The target was a CGCGG family rSAM-modified RiPP protein from Bacillales: MEKNWSVSLEEDNYINNIELLVNDALTAVSQTAKGFYVNIVTPAKLGNPDDYLTDVLQLHFGNKVDAQFIDQCGCGGYVLRVWKSK

The starting antibody Fv, numbered sequentially along each chain, was: VH: QVQLQQSGPRLVRPSQTLSLTCAISGDSESIIVEVWSWIRQSPSRGLEWLGRTSSHLAEDNDYAVSVKSRITVNPDTSRNQFTLQLNSVTPEDTALYYCARMGFVFDPGTLRYKSYWGQGTLVTVSS VL: QSALTQPASVSGSPGQSITISCTGTSSDFGYYDYVNWYQQHPDKAPKVLLYENTKRASGVSSRFSGSKSGNTASLTISGLQAEDQADYHCSSYWDGVHLVFGGGTKLTVL

Folding the sequences together gives this model.
């Protein structure tokens, strides 16, 4: 994706399958071009994504990404913005 | 229980290629997000991370700067194993080589770091 | 490539507490400033004790605790037991991907 974009990982299958959520989040970050970001919207029931996704992103991408919790969206989900900086 | 079984030669001559294989067996459901790594240990340099691969992402591997020009780590997910290839070895590459799975285990509401290591393979580089 | 500095050895008696330090520069400790600690018994692979400075890995006794202040991380072992005699290594992801280790500390339980 050579643009800033968003992916919603809020569907019921993610609440019951966190492995799928994490793998889809990693894929979205992998698909994001350098200099752009992806907003990852996660289910509120899983809590703040900064508490579980940020560590996973750092393991796989290191300093190539910079993750920041932005806000809870009007949809009720939590938004983690991930910059692909390298 | 998860086990990492290492295999490969224990003696390699200078200028040749060192090749090691790490096979993963046992219950692996507890680690769902991981990288597969090679680490070596010597008396003079202690523990030294060499590189890693991921079985899940179409990404380049990451390698330590000191060996980047000579190293390849290849996953083989169909056999649940991964390999180390280190080209053009010298006696300074003599070390105890470990493979490892490093990642996080998901438990509802929490995330815990977990690593599993092989038993080590002592590789001697000598004429 | 950069090595984190640890004391070569420390010792203590059963029941005592000891602390092992791990010192680097700010560039030695990646963007997130996290340190892991590993225990390694003779002829065994390392196993993780602590991660993210203070968090205990699965199954690790609460006798192991950690802290970090500035460029120095510390592992504290309370209530020393004979089986704690081992080598202890710190590590950091200095760029979030490239793992760097300290030189290791040999703990002797007298």
């Amino acid at each position: 994706m050579e643009k800033n974009w968003s992916v919603s990982l809020e569907e019921d299958n993610y609440i019951n399958n966190i492995e799928l959520l994490v793998n889809d989040a990693l894929t979205a970050v992998s698909q994001t071009a350098k200099g752009f970001y992806v907003n990852i919207v996660t289910p509120a029931k899983l809590g703040n994504p900064d508490d579980y996704l940020t560590d996973v992103l750092q393991l796989h991408f290191g300093n190539k990404v910079d993750a920041q919790f932005i806000d809870q969206c009007g949809c009720g989900g939590y938004v983690l913005r991930v910059w692909k900086s390298k | 229980q998860v086990q990492l079984q290492q295999s490969g030669p224990r003696l390699v001559r200078p200028s040749q290629t060192l090749s090691l294989t790490c096979a993963i067996s046992g219950d692996s459901e507890s680690i769902i997000v991981e990288v597969w790594s090679w680490i070596r240990q010597s008396p003079s340099r202690g523990l030294e991370w060499l590189g890693r691969t991921s079985s899940h992402l179409a990404e380049d591997n990451d390698y330590a700067v000191s060996v980047k020009s000579r190293i390849t780590v290849n996953p083989d997910t169909s056999r649940n194993q991964f390999t180390l290839q280190l080209n053009s070895v010298t006696p300074e590459d003599t070390a105890l080589y470990y493979c490892a799975r490093m990642g996080f285990v998901f438990d509802p509401g929490t995330l815990r770091y977990k690593s599993y290591w092989g038993q080590g393979t002592l590789v001697t580089v000598s004429s | 490539q950069s090595a984190l500095t640890q004391p070569a050895s420390v010792s203590g008696s059963p029941g005592q507490s000891i602390t092992i330090s791990c010192t680097g520069t700010s560039s030695d400790f990646g963007y997130y400033d996290y340190v892991n600690w590993y225990q390694q018994h003779p002829d065994k692979a390392p196993k993780v004790l602590l991660y993210e400075n203070t968090k205990r890995a699965s199954g690790v006794s609460s006798r192991f605790s950690g802290s970090k202040s500035g460029n120095t991380a510390s592992l504290t072992i309370s209530g020393l037991q004979a089986e704690d005699q081992a080598d202890y290594h710190c590590s950091s992801y200095w760029d979030g991907v490239h793992l760097v280790f300290g030189g290791g500390t040999k703990l002797t339980v007298l």

All structures and binding outcomes described here were predicted by computer rather than measured.

The variant carrying VL K55E and D95T was expected to bind less tightly than the starting design, which remained the baseline. VL Lys55 had grazed target Asp55, and VL Asp95 had hydrogen-bonded through its backbone to target Asn63. The variant could not be placed reliably on the target. A glutamate near target Asp55 may have been repelled, but neither mutation was tested alone.

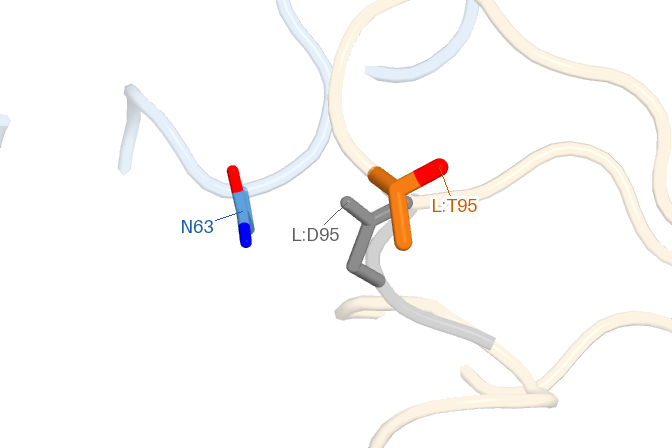
VL D95T beside target Asn63, with the old side chain in gray, the new one in orange and the target in blue. Here and below, any dashes link polar atoms that lie close in one sampled model; only those that persist from model to model count as bonds in the text.

The predicted outcome of VH F106W was a large gain in binding, and this variant became the baseline. In CDR-H3, Phe106 had rested against target Ile18; tryptophan kept that contact and reached target Tyr52 as well. VH Val33 also traded target Val22 for Leu59. The broader indole ring probably covered more of this hydrophobic patch than a phenyl ring could.

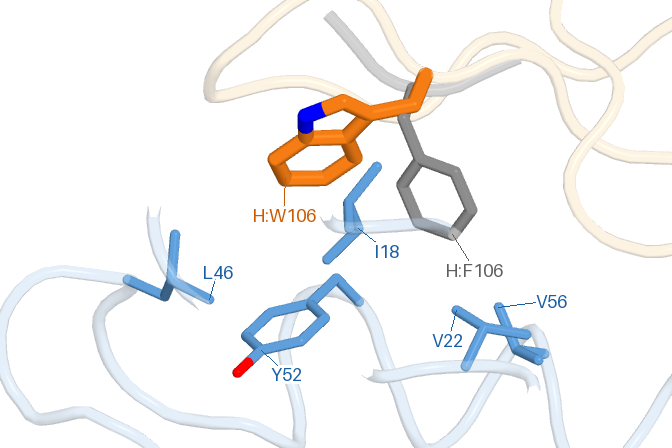
VH F106W among target Ile18, Val22, Leu46, Tyr52 and Val56.

The modeled complex suggested that VH S30K with V35K greatly loosened binding, so both were discarded. In CDR-H1, Lys30 lay against target Glu19, which serine had only brushed. VH Lys35 gave up valine's contact with target Leu59 to touch His60 and hydrogen-bond to its backbone, while VH Arg52 lost its bond to the target Leu59 backbone. Bringing a charge into a nonpolar contact may have cost more than the new interactions repaid.

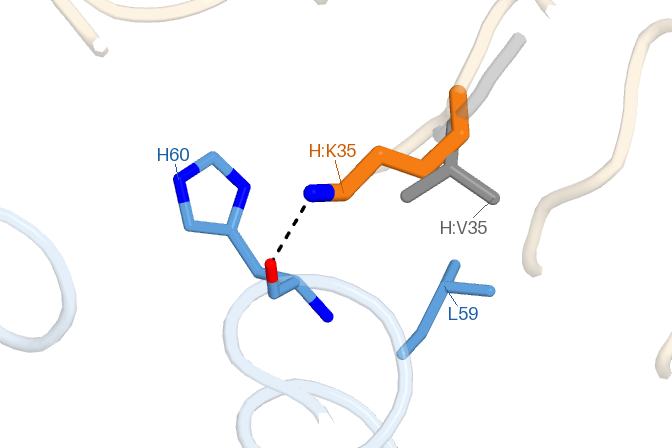
VH V35K beside target Leu59 and His60.

The computed effect of VH V35L, E59A and F104S was strongly detrimental, and the baseline stood. VH Val35 and Phe104 had both met target Leu59, with the ring also covering target Asp55, whereas VH Glu59 had only skimmed target Ser30 and Lys64. No dependable complex emerged. Removing a large aromatic surface from CDR-H3 was a plausible cause, though it could not be separated from the other mutations.

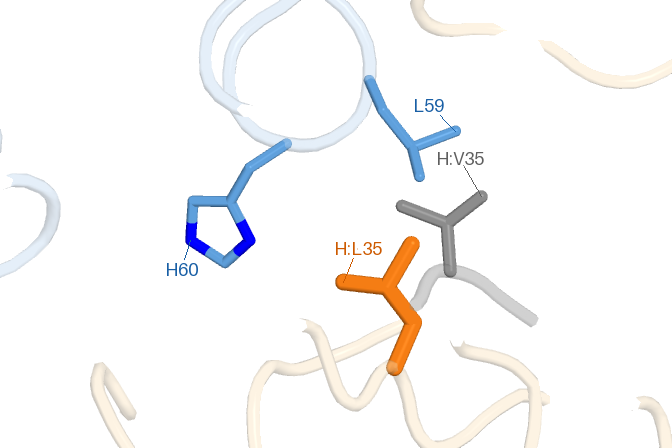
VH V35L with target Leu59 and His60.

The variant with VH I32L and VL V97N was a keeper, predicted to bind better. In CDR-H1, leucine retained isoleucine's contacts with target Ile18, Glu19 and Val22 and added Val56, which VH Phe104 now touched too. In CDR-L3, valine's faint contact with target Asn63 gave way to nothing persistent. Leucine, branching farther from the backbone, may have fitted the helical surface better, but the pair entered the baseline together.

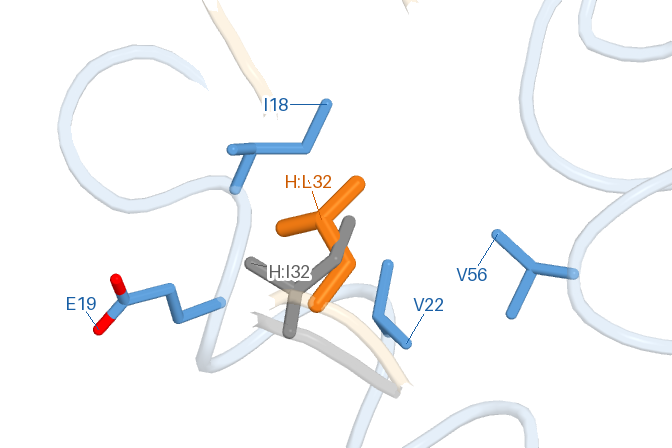
VH I32L among target Ile18, Glu19, Val22 and Val56.

The VL Y34F and K55H variant was expected to bind less tightly than the baseline and was set aside. VL Phe34 settled against target Gln58, which tyrosine had scarcely reached, but VL Tyr32 lost its own contact there. In CDR-L2, Lys55 had by now formed a salt bridge with target Asp55, and histidine made no lasting contact. A shorter, mostly neutral side chain was probably a poor partner for that carboxylate.

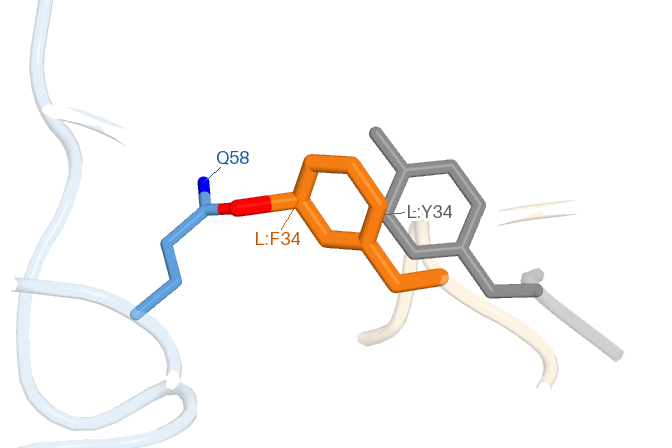
VL Y34F beside target Gln58.

The predicted outcome of VH W106L was a large loss of binding, so tryptophan stayed. Where the indole had spanned target Ile18 and Tyr52, leucine only grazed Ile18, and VH Arg52 lost its hydrogen bond to the target Leu59 backbone. Together with the phenylalanine comparison, this implied that the position needed a broad ring and that hydrophobicity alone was insufficient.

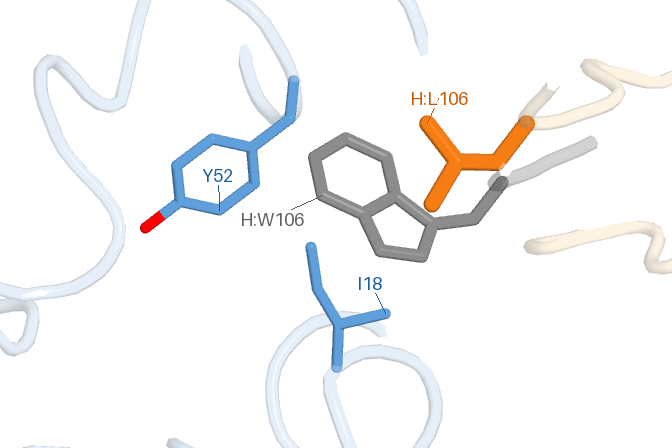
VH W106L with target Ile18 and Tyr52.

The modeled complex suggested that VH S54V with M102N tightened binding, and both were carried forward. In CDR-H2, Ser54 had hydrogen-bonded to target His60, and valine replaced that bond with nonpolar contact. VH residue 102 stayed at the fringe of target Leu59, while VH Glu59 gained contact with target Phe61 and VL Tyr93 with target Asn63. Covering the histidine may have been worth more than a bond that water could also supply, although valine was not tested alone.

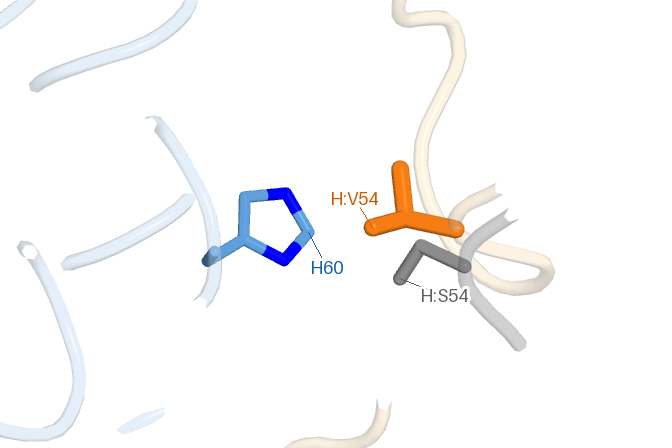
VH S54V beside target His60.

The computed effect of VH L32F was strongly detrimental, and leucine was retained. Phenylalanine still met target Glu19 and Val22 but no longer Ile18. Its CDR-H1 neighbors suffered too: Ser30 lost a hydrogen bond to target Glu19, and Val33 lost target Leu59 and His60. The rigid ring was probably too bulky for a site that had accepted both isoleucine and leucine.

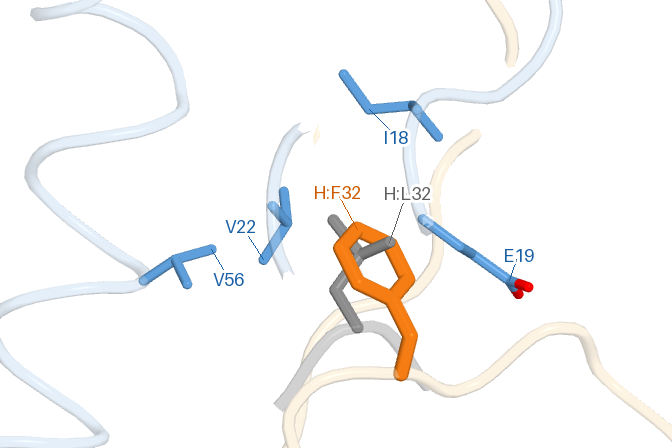
VH L32F among target Ile18, Glu19, Val22 and Val56.

The variant combining VH H56F, VH G103A and VL H98Q was one to keep, with better predicted binding, and became the baseline. In CDR-H2, Phe56 preserved histidine's contact with target Leu26 and extended to Asn23. VH residue 103 still only brushed target Leu59, and VL residue 98 had no stable partner before or after. Elsewhere, VH Leu32 gained target Val56, VH Tyr113 gained target Leu59, and the VL Trp94 backbone bonded to target Asn63. A less polar ring plausibly suited target Leu26, but loop adjustments could also have contributed.

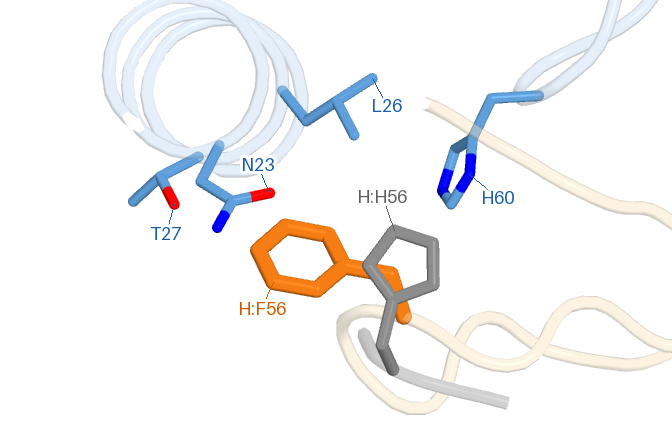
VH H56F among target Asn23, Leu26, Thr27 and His60.

The variant with VH F56Y, VH N102S and VL W94A was expected to bind about as well as the baseline and was not adopted. VH Tyr56 held target Asn23 but lost Leu26, and VH residue 102 remained marginal. VL Ala94 kept the hydrogen bond to target Asn63, as befitted a backbone interaction. New bonds to target Lys64 and Asp66 may have offset the contacts VL Asn97 lost along target Phe61 to Asn63.

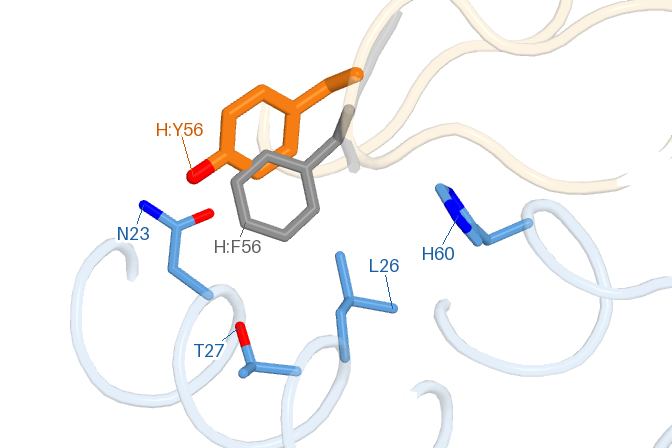
VH F56Y among target Asn23, Leu26, Thr27 and His60.

The predicted outcome of VH K114E was no real change in binding, and the baseline stood. Neither residue at this CDR-H3 position engaged the target consistently, which probably explained why reversing the charge mattered so little. VH Ser30 lost its hydrogen bond to target Glu19 without evident cost.

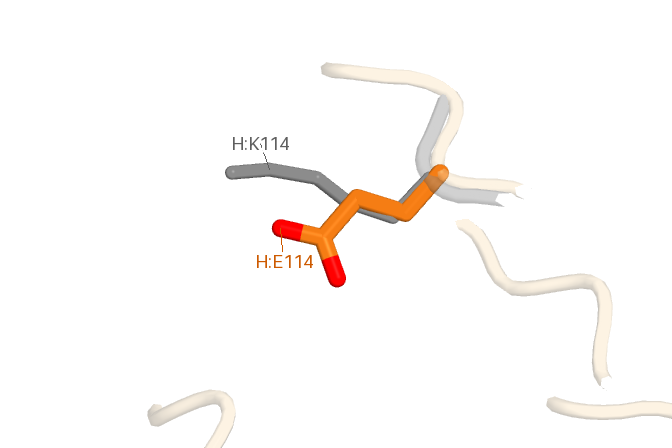
VH K114E, with no target residue near enough to be drawn.

The modeled complex suggested that VL N53V left binding essentially unchanged, so asparagine stayed. This CDR-L2 position lacked a regular target partner with either side chain. VL Tyr34 gained a hydrogen bond to target Gln58, but it brought no discernible advantage.

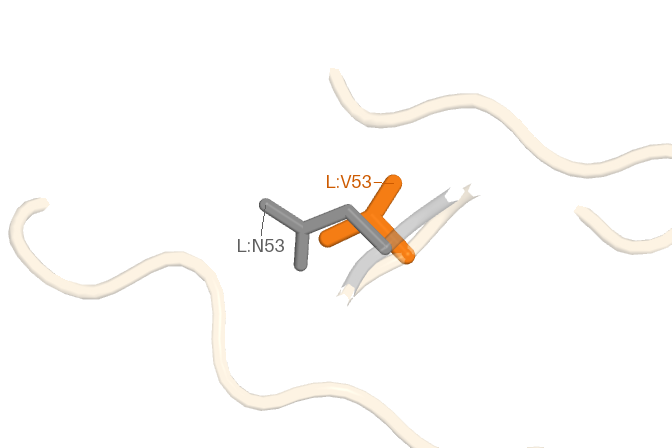
VL N53V, with no target residue within drawing range.

The computed effect of VH R52P with VL W94L was strongly detrimental, and both were rejected. In CDR-H2, Arg52 had hydrogen-bonded to the backbone of target Leu59 and His60, while VL Trp94 had used its own backbone to bond to target Asn63. The variant yielded no trustworthy binding geometry. Proline was the likelier culprit, since it lacks arginine's donor groups and constrains the chain, and VL position 94 had already tolerated alanine.

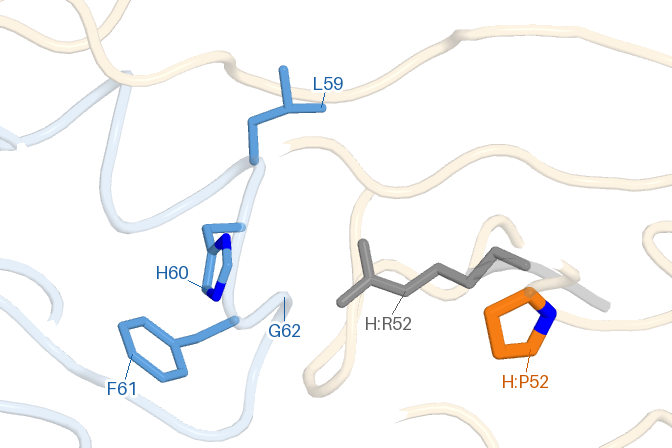
VH R52P, laid onto the earlier design's pose, beside target Leu59, His60, Phe61 and Gly62.

The VH S30G variant brought no real gain or loss in predicted binding, and serine remained. Glycine removed the CDR-H1 hydrogen bond to target Glu19 and offered nothing in its place, while VL Asn97 lost contact with target Lys64. As with VH K114E, the serine's bond appeared dispensable.

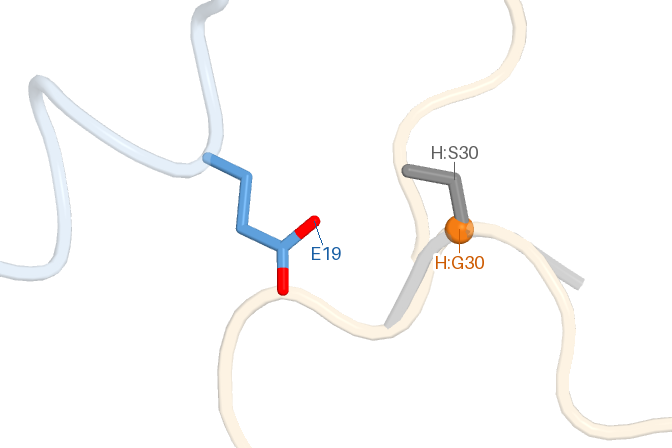
VH S30G beside target Glu19.

The VH V35Y and L111F variant was expected to bind far less tightly than the baseline and was dropped. VH Tyr35 still touched target Leu59, as valine had. In CDR-H3, Leu111 had reached target Tyr52, Asp55 and Val56, whereas phenylalanine kept only Tyr52; VH Leu32 also lost target Val56. One or both rings may have kept the loops from seating closely on the helix.

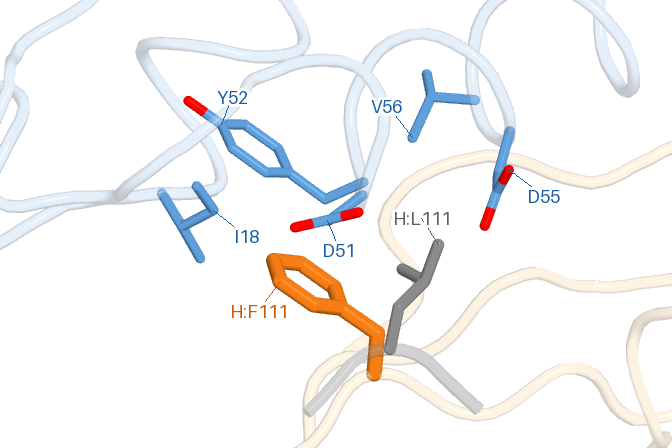
VH L111F among target Ile18, Asp51, Tyr52, Asp55 and Val56.

The best design, predicted to bind far better than the start, carried VH I32L, S54V, H56F, M102N, G103A and F106W with VL V97N and H98Q: VH: QVQLQQSGPRLVRPSQTLSLTCAISGDSESILVEVWSWIRQSPSRGLEWLGRTVSFLAEDNDYAVSVKSRITVNPDTSRNQFTLQLNSVTPEDTALYYCARNAFVWDPGTLRYKSYWGQGTLVTVSS VL: QSALTQPASVSGSPGQSITISCTGTSSDFGYYDYVNWYQQHPDKAPKVLLYENTKRASGVSSRFSGSKSGNTASLTISGLQAEDQADYHCSSYWDGNQLVFGGGTKLTVL

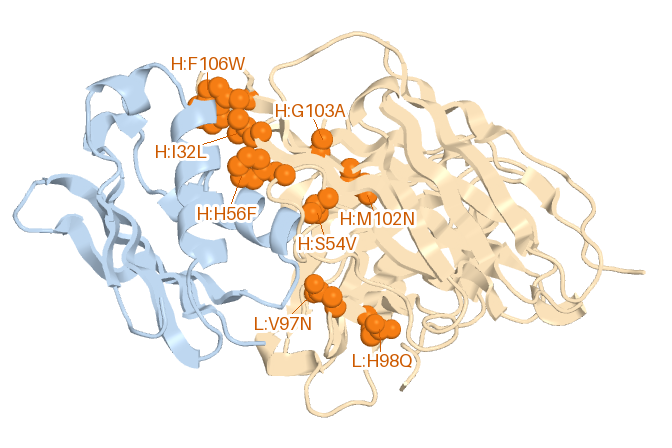
The whole final complex, with the target in pale blue, the binder in pale orange and the side chains that differ from the start as orange spheres.

The predictions favored closely fitted nonpolar coverage of the target's helical face, from Ile18, Val22 and Leu26 to Val56, Leu59 and His60. The clearest preferences were for tryptophan at VH 106 and a medium aliphatic side chain at VH 32. Evidence from combined mutations also supported VH Val35, Val54, Phe56, Phe104 and Leu111. Around this core, the favored design kept VH Arg52 bonded to the target backbone, VL Lys55 paired with target Asp55, and CDR-L3 along the target loop from Phe61 to Lys64.

The predictions argued against shrinking VH 106 or placing a phenyl ring at VH 32. Less directly, they disfavored extra bulk or charge at VH 35, a ring at VH 111, a small polar residue at VH 104, and the loss of VH Arg52 or VL Lys55. Mutations at VH 30, VH 114 and VL 53 made little difference.